The binder covered a mixed surface of loops, short strands and the edge of a helix, where aromatic side chains lay among acidic ones. That surface belonged to a small CPxCG-related zinc finger protein from Actinomycetes, and the binder was a nanobody of 126 residues.

Target sequence: MGEDWRLTGQEASLVGRPLRLARWVPYRPGWDHDHCEFCWAEISDDETSHADFSEAWVTADDNRTWVCPACFDDFRGRFGWTIVT

Starting nanobody: QVQLVESGGGLVQAGGSLRLSCAVSGRTSGVNILGWFRQAPGKEREFVAGITVKDGFTYVADSAKGRFTISRDNAKNSVYLQMDSLKPEDTALYYCAAIAYTFGYGYTKMIIKIYWGQGTQVTVSS

Co-folded model of the target and the binder:
């Protein structure tokens, strides 16, 4: 577990998940951003301003959990994510 | 540089409640997250709870979920950790922390700086 503050117990829910790279879109009308599961950086489209990312990785099976590009690179080896197109 | 001063620690019976406070001062530009970590004797420091500065999104670690609540009062420049249903295993030195990060070239590298308070002791007796 180490001293990485981003690792807070996600292994149970995220190990082995399929991820796809996607441009952010609202989950439903009025939904204006999401957060990286590890660092909580804002993921939204550029038109809402101040987003850290407008494109990021999302769990391909449910489209619910987002991972920013930096945390994807840092943690893909640990979590064994598969890439889905 | 940001400065963080914790208060509110102490001795409390199991099942009791305690509220920690963190006064945040100095330069806060660039801080993304304010939060709490703890370190029990013989264990590594662990994340407890955090709140994003930009929009107030909160996260509580699984070990404290449902029992601890983080909040912020921007007018008072303060962050709070409300701890309920305390257990002896919650005994630790609790640190307020400020996490500043930026993304490097290509957005695939994260550069992180963490600023720490001095810590406040919480002891839960059974």
């Amino acid at each position: 577990m180490g001293e990485d503050w981003r690792l807070t117990g996600q292994e149970a829910s995220l190990v082995g998940r399929p991820l796809r790279l996607a441009r952010w879109v609202p989950y439903r009308p009025g939904w204006d951003h999401d957060h990286c599961e590890f660092c909580w950086a804002e993921i939204s489209d550029d038109e809402t301003s101040h987003a850290d990312f407008s494109e990021a990785w999302v769990t391909a099976d449910d489209n619910r959990t987002w991972v920013c590009p930096a945390c994807f690179d840092d943690f893909r080896g640990r979590f064994g994510w598969t890439i889905v197109t | 540089q940001v400065q963080l001063v914790e208060s509110g620690g102490g001795l409390v019976q199991a099942g009791g409640s305690l509220r920690l406070s963190c006064a945040v001062s100095g330069r806060t530009s660039g801080v993304n997250i304010l939060g709490w970590f703890r370190q029990a004797p013989g264990k590594e420091r662990e994340f407890v709870a955090g709140i994003t500065v930009k929009d107030g999104f909160t996260y509580v670690a699984d070990s404290a979920k449902g029992r601890f609540t983080i909040s912020r009062d921007n007018a008072k420049n303060s962050v709070y950790l409300q701890m309920d249903s305390l257990k002896p295993e919650d005994t630790a030195l609790y640190y307020c922390a400020a996490i500043a990060y930026t993304f490097g070239y290509g957005y695939t590298k994260m550069i992180i700086k963490i600023y720490w308070g001095q810590g406040t002791q919480v002891t839960v007796s059974s």

All structures and outcomes here were computed, and no affinity was measured. Numbering runs sequentially along each chain and follows no antibody scheme. Every replacement was made in the nanobody, on the reference, meaning the best design up to that point.

## Design 1: CDR3

Relative to the starting reference, Y107G+T108S+I112Y made the predicted interaction with the target stronger. Gly107 gave up the tyrosine's contact with target Phe53 but kept the backbone hydrogen bond to Ala70. Ser108 only brushed the target helix, where threonine had rested against Asp73. Tyr112 lay against target Trp5, as isoleucine had, and binder Met110 now reached that ring too, while Tyr101 lost hold of target Ala41. Better enclosure of Trp5 may have helped, though no single replacement could be credited. All three were carried forward.

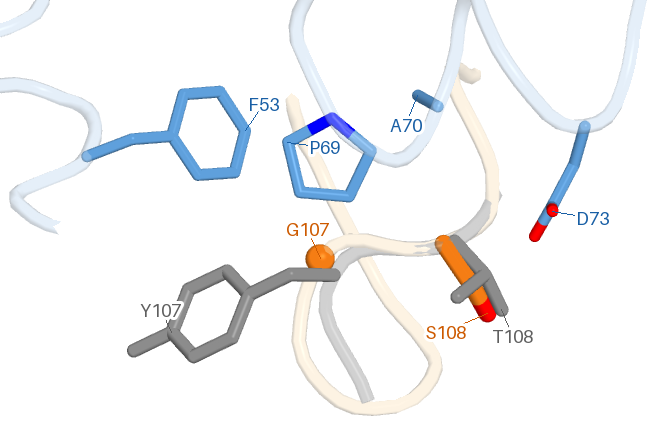
Y107G and T108S beside target Phe53, Pro69, Ala70 and Asp73, with old side chains in gray, new ones in orange and target residues in blue. Throughout, dashed lines are the polar contacts of just the one model drawn; the text counts only contacts that most of the models share.

## Design 2: all three CDRs

The predicted effect of I33F+F57W+Y101T on affinity was strongly detrimental. Phe33 kept target Trp40 but lost Trp5, and Trp57 left Trp40 to lie against His33 and His35. Thr101 still touched Trp5 but lacked the tyrosine's contact and hydrogen bond with target Cys39. Binder Lys54 also lost its salt bridge to Asp52. Thinner coverage of both tryptophans was a plausible cause, and the reference stood.

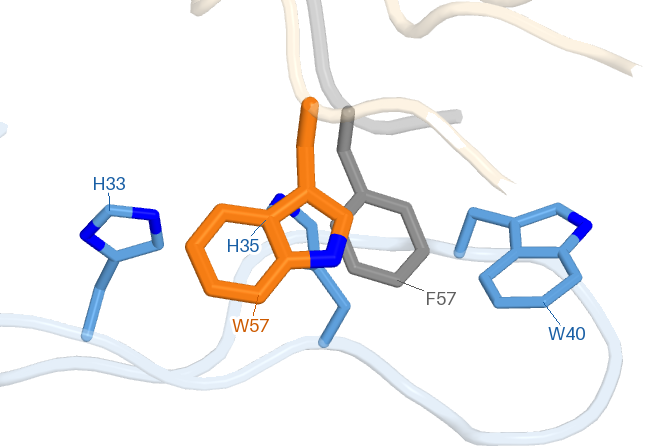
F57W with target His33, His35 and Trp40.

## Design 3: CDR2

Y59R was a predicted improvement on the reference. Tyrosine had leaned on target Thr8 and Trp40 and hydrogen-bonded to Thr8. Arginine let go of Thr8, stayed against Trp40 and formed a salt bridge with Glu37. Its long side chain can lie along an aromatic ring while the charged tip reaches a carboxylate, which apparently outweighed losses elsewhere, including the Gly107 hydrogen bond to target Ala70. Arg59 joined the reference.

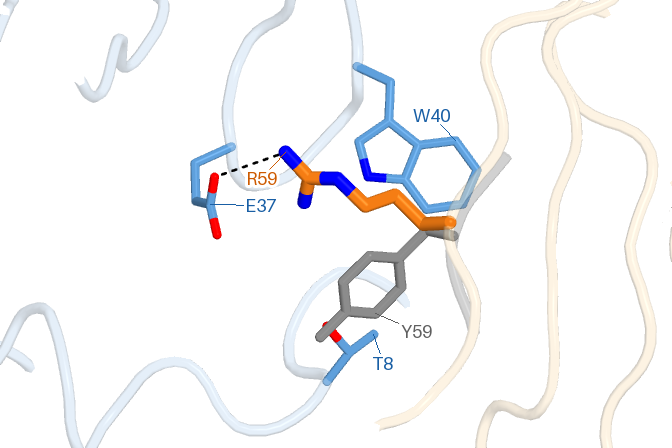
Y59R with target Thr8, Glu37 and Trp40.

## Design 4: CDR3

My read on S108Y was that it probably made no real difference to predicted affinity. Serine and tyrosine both merely grazed target Ala70 and Asp73, so the added ring seemed to find nothing to settle against. Ser108 stayed.

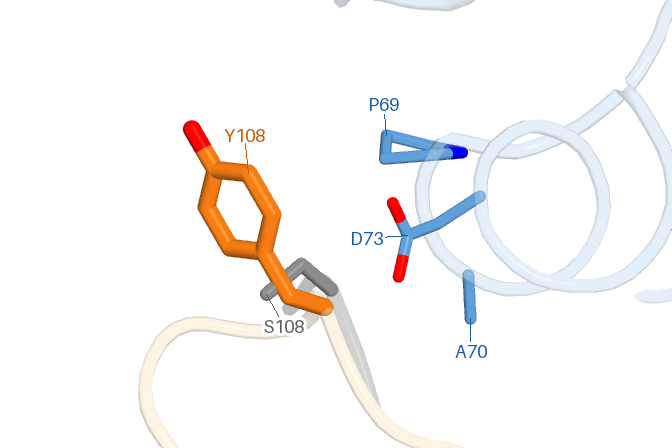
S108Y near target Pro69, Ala70 and Asp73.

## Design 5: CDR2 and CDR3

G50V+Y101W+M110F appeared to impair modelled binding. Val50 pressed against target Trp40, which glycine had hardly reached, but binder Thr52 and Arg59 came off that ring. Trp101 kept Trp5 and the hydrogen bond to the Cys39 backbone and reached Ala41 and Asp52, while binder Phe103 lost Asp52. Phe110 had the same partners as methionine. The extra bulk may have displaced useful neighbours, and none of it was kept.

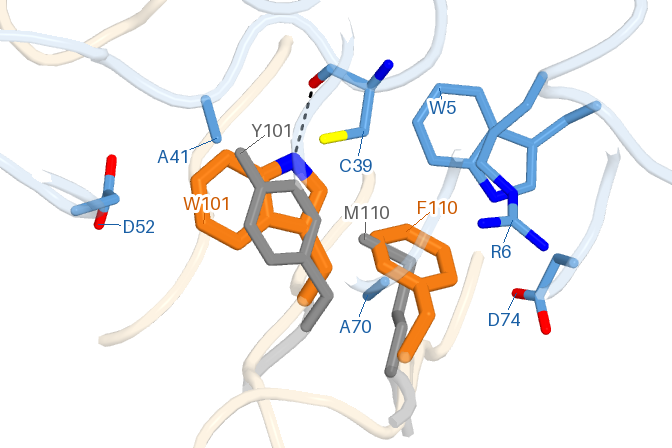
Y101W and M110F with target Trp5, Arg6, Cys39, Ala41 and Asp52.

## Design 6: CDR2 and CDR3

As far as predicted binding went, T52W+F103L+M110Y was highly detrimental. Trp52 added target His35 and Ala41 to threonine's contact with Trp40. However, Leu103 held only Asp52 and Phe53, whereas phenylalanine had also spanned Cys39, Ala41, Cys68 and Ala70. Tyr110 lost methionine's hold on Trp5, Arg6 and Cys39 and found no lasting partner. The CDR3 losses seemed the likelier cause, and the reference was unchanged.

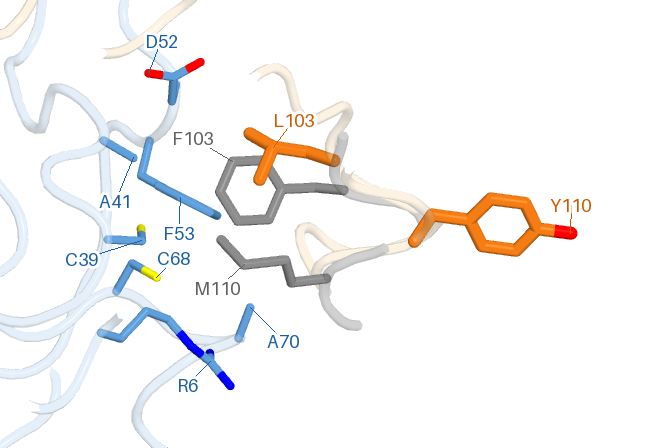
F103L and M110Y with target Arg6, Cys39, Ala41, Asp52, Phe53, Cys68 and Ala70.

## Design 7: CDR2 and CDR3

Relative to the reference, R59Y+G107Y+M110I made the predicted interaction much weaker. Tyr59 recovered target Thr8 at the cost of the Glu37 salt bridge, reversing the favourable exchange of design 3. Tyr107 again rested on Phe53, which glycine only skimmed. Ile110, branched and shorter than methionine, retained Cys39 but lost Trp5 and Arg6, possibly adding to the damage. All three were dropped.

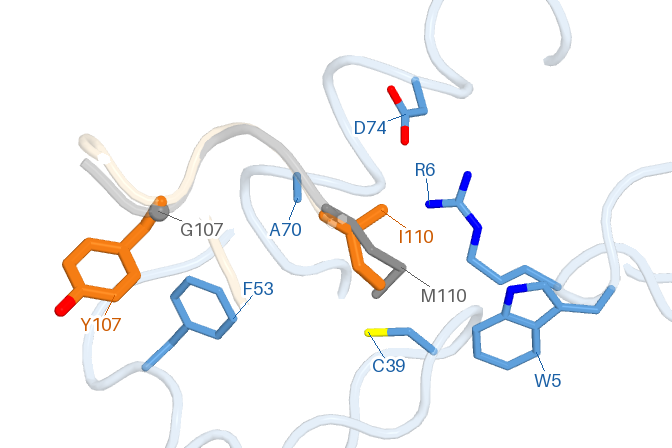
M110I and G107Y with target Trp5, Arg6, Cys39, Phe53 and Ala70.

## Design 8: CDR3

No effect on affinity was expected from K109Y. Lysine and tyrosine each made only glancing contact with target Ala70, suggesting a position at the edge of the interface. The backbone hydrogen bond between binder Gly107 and Ala70 returned without evident benefit, and Lys109 was retained.

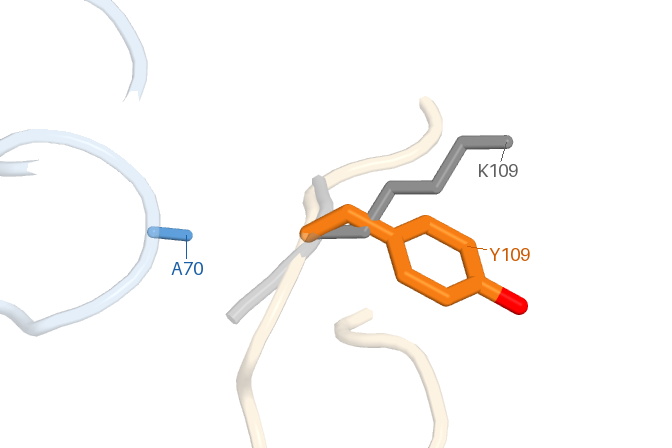
K109Y near target Ala70.

## Design 9: CDR3

Y112R was a large predicted regression from the reference. Arginine formed a salt bridge with target Asp4, but it abandoned the tyrosine's contact with Trp5 and brought its positive charge near Arg6. Binder Met110 lost Trp5 as well. The new ion pair apparently could not repay an uncovered ring and likely repulsion, so Tyr112 stayed.

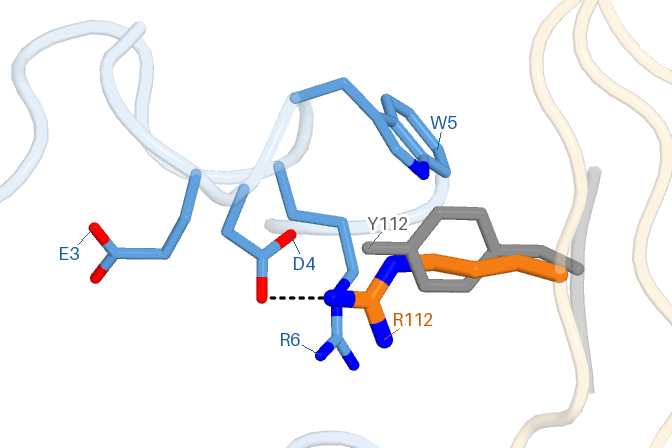
Y112R with target Glu3, Asp4, Trp5 and Arg6.

## Design 10: CDR1

I read N32R as a probable gain in predicted affinity. Asparagine had no persistent partner, whereas arginine reached target Asp52 and formed a salt bridge. Binder Lys54 gave up its own bridge to Asp52 but still paired with Glu42. Giving each acid its own positive partner may have worked better than sharing a lysine. Arg32 was carried forward.

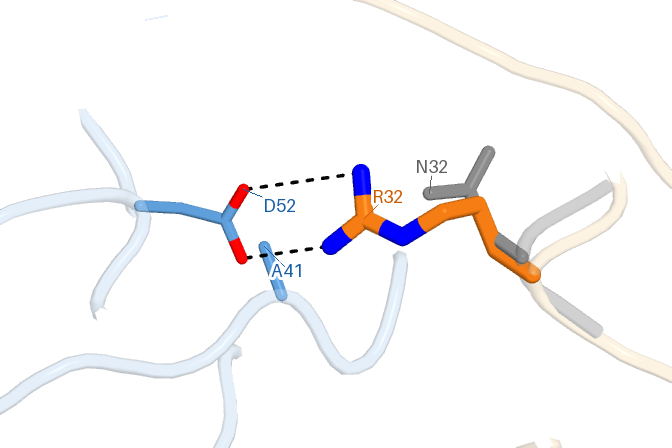
N32R with target Ala41 and Asp52.

## Design 11: CDR3

Y112K appeared to impair binding in the model. Like arginine at this position, lysine paired with target Asp4 and sat near the positive Arg6. Unlike arginine, it preserved the tyrosine's contact with Trp5, which may explain the milder penalty. The reference kept its tyrosine.

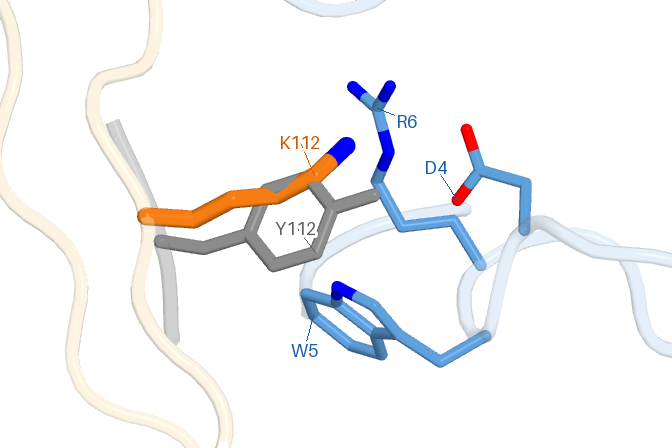
Y112K with target Asp4, Trp5 and Arg6.

## Design 12: CDR1

For predicted binding to the target, R32Y was strongly detrimental. Tyr32 traded the Asp52 salt bridge for a hydrogen bond to the backbone of target Cys39. Binder Tyr101, which had made that bond, lost both Cys39 and Trp5 and bonded to Asp52 instead. The replacement thus seemed to cost both an ion pair and a well-seated neighbour. Arg32 remained.

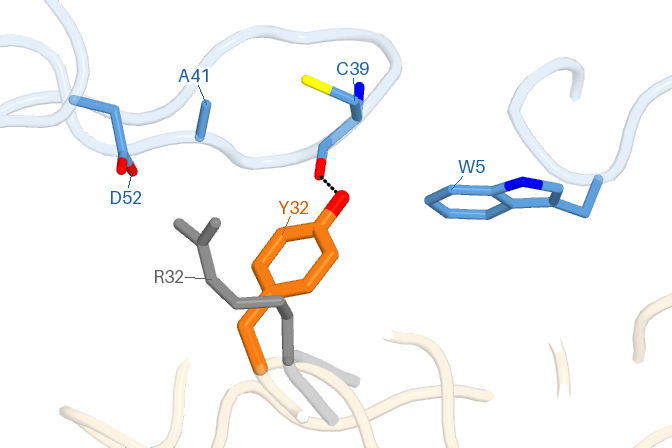
R32Y with target Trp5, Cys39, Ala41 and Asp52.

## Design 13: CDR2

Compared with the reference, F57L weakened the predicted interaction. Phenylalanine had touched both target His35 and Trp40, while leucine reached only His35. A new hydrogen bond from binder Arg59 to the Cys36 backbone did not compensate. The phenyl ring probably had the right shape to span both residues, since the larger tryptophan in design 2 had also missed Trp40. Phe57 was kept.

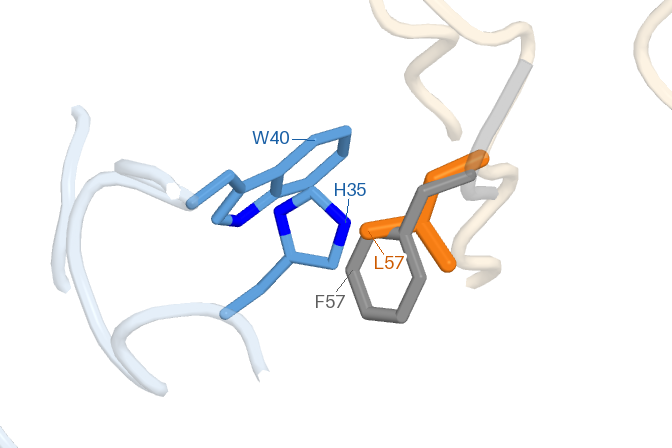
F57L with target His35 and Trp40.

## Design 14: CDR3

The computed effect of F103D+S108V+Y112L on affinity was severely detrimental. Asp103 made no stable contact where phenylalanine had lain among target Ala41, Asp52, Phe53, Cys68 and Ala70. A carboxylate would be expected to suit this largely nonpolar patch poorly, especially beside Asp52. Val108 remained marginal, and Leu112 still met Trp5, although binder Tyr101 and Met110 both left that ring. I suspected Asp103 most but could not isolate it. The reference stood.

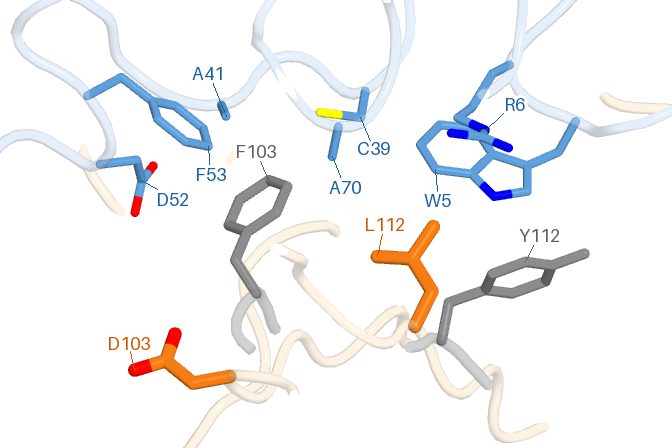
F103D and Y112L with target Trp5, Arg6, Cys39, Ala41, Asp52, Phe53 and Ala70.

## Design 15: CDR2 and CDR3

G50L+D55K+Y101M regressed sharply from the reference in the prediction. Leu50 reached target Trp40 while binder Phe47 and Thr52 lost it, echoing the displacement seen with Val50. Lys55 exchanged aspartate's hydrogen bonds to His33 and His35 for a salt bridge with Glu42, which binder Lys54 then lost. Met101 still touched Trp5 and Cys39 but lacked the tyrosine's hydrogen bonds to the Cys39 and Ala41 backbone. The new contacts seemed mostly to displace existing ones, and nothing was carried forward.

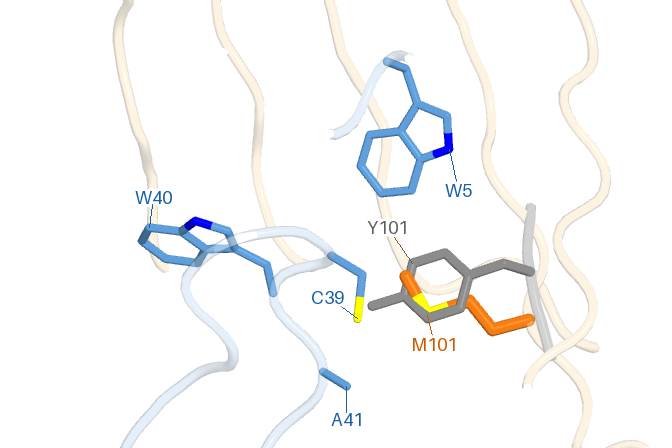
Y101M with target Trp5, Cys39, Trp40 and Ala41.

## Design 16: CDR3

My reading of I99R was a probable large loss in predicted affinity. Arginine kept isoleucine's contact with target Trp5 and also touched Cys39, hydrogen-bonding to its backbone. Yet the nanobody moved on the target, and binder Tyr101 lost its close fit against Trp5 and Cys39 and its bond to Ala41. The long, charged side chain probably intruded on the tyrosine's space. Ile99 stayed.

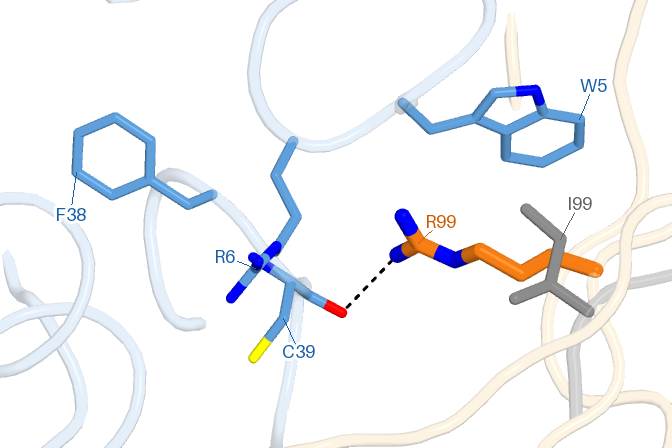
I99R with target Trp5, Arg6, Phe38 and Cys39.

## Design 17: all three CDRs

R32V+F57H+F103L appeared to impair predicted binding greatly. Val32 lost the salt bridge to target Asp52 and made no lasting contact. His57 kept His35 but lost Trp40, and Leu103 retained only Phe53 from the phenylalanine's broad patch. Each replacement removed contacts, so the cost could not be assigned to one. The reference was retained.

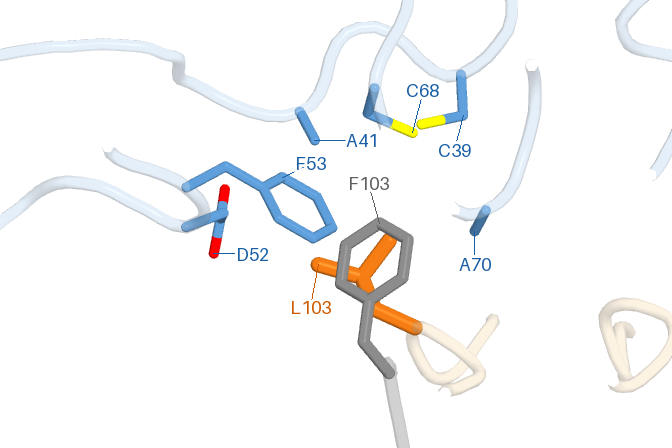
F103L with target Cys39, Ala41, Asp52, Phe53, Cys68 and Ala70.

## Design 18: CDR1

As far as modelled binding went, I33Y was detrimental. Tyrosine touched target Trp5 and Trp40 just as isoleucine had, so its own contacts did not explain the result. Binder Phe47 lost Trp40 and Tyr101 lost its hydrogen bond to Ala41, hinting that the larger ring disturbed the surrounding fit. Ile33 was kept.

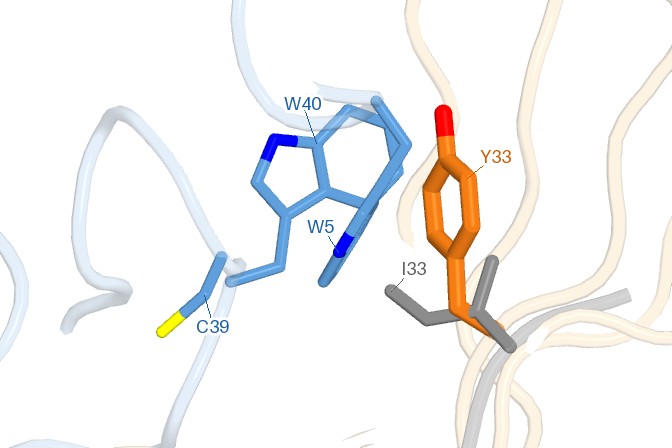
I33Y with target Trp5, Cys39 and Trp40.

## The resulting nanobody

Design 10 was the best overall, carrying N32R+Y59R+Y107G+T108S+I112Y. Its interface was modelled with confidence, and it was predicted to bind far better than the starting nanobody.

Final sequence: QVQLVESGGGLVQAGGSLRLSCAVSGRTSGVRILGWFRQAPGKEREFVAGITVKDGFTRVADSAKGRFTISRDNAKNSVYLQMDSLKPEDTALYYCAAIAYTFGYGGSKMIYKIYWGQGTQVTVSS

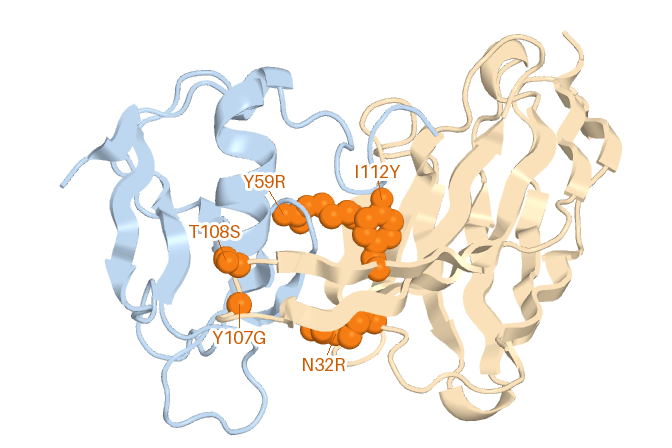
The final complex, with the target in pale blue, the binder in pale orange and side chains that differ from the start as orange spheres.

## What the predictions favoured

The predictions favoured close, mostly nonpolar coverage of the target's Trp5 and Trp40. Binder Ile33 touched both, with Ile99, Tyr101, Met110 and Tyr112 around Trp5, and Phe47, Thr52, Phe57 and Arg59 around Trp40. Single replacements supported compact aliphatic side chains at 33 and 99, phenylalanine at 57 and an uncharged residue at 112.

Positive charge was favoured where it met an acid without disrupting that coverage, as with binder Arg32 at target Asp52 and Arg59 at Glu37. Binder Lys54 paired with Glu42, and Asp55 hydrogen-bonded to His33 and His35. Designs also fared best with Tyr101 bonded to the target backbone, Phe103 spread over the patch around Phe53, flexible Met110 and a small Gly50, although these were changed only in combinations. Positions 108 and 109 gained nothing from tyrosine.

The models argued against positive charge at 112 near target Arg6, against shrinking Phe57 or Phe103, and against bulky side chains that won a contact by dislodging a neighbour, particularly Tyr101.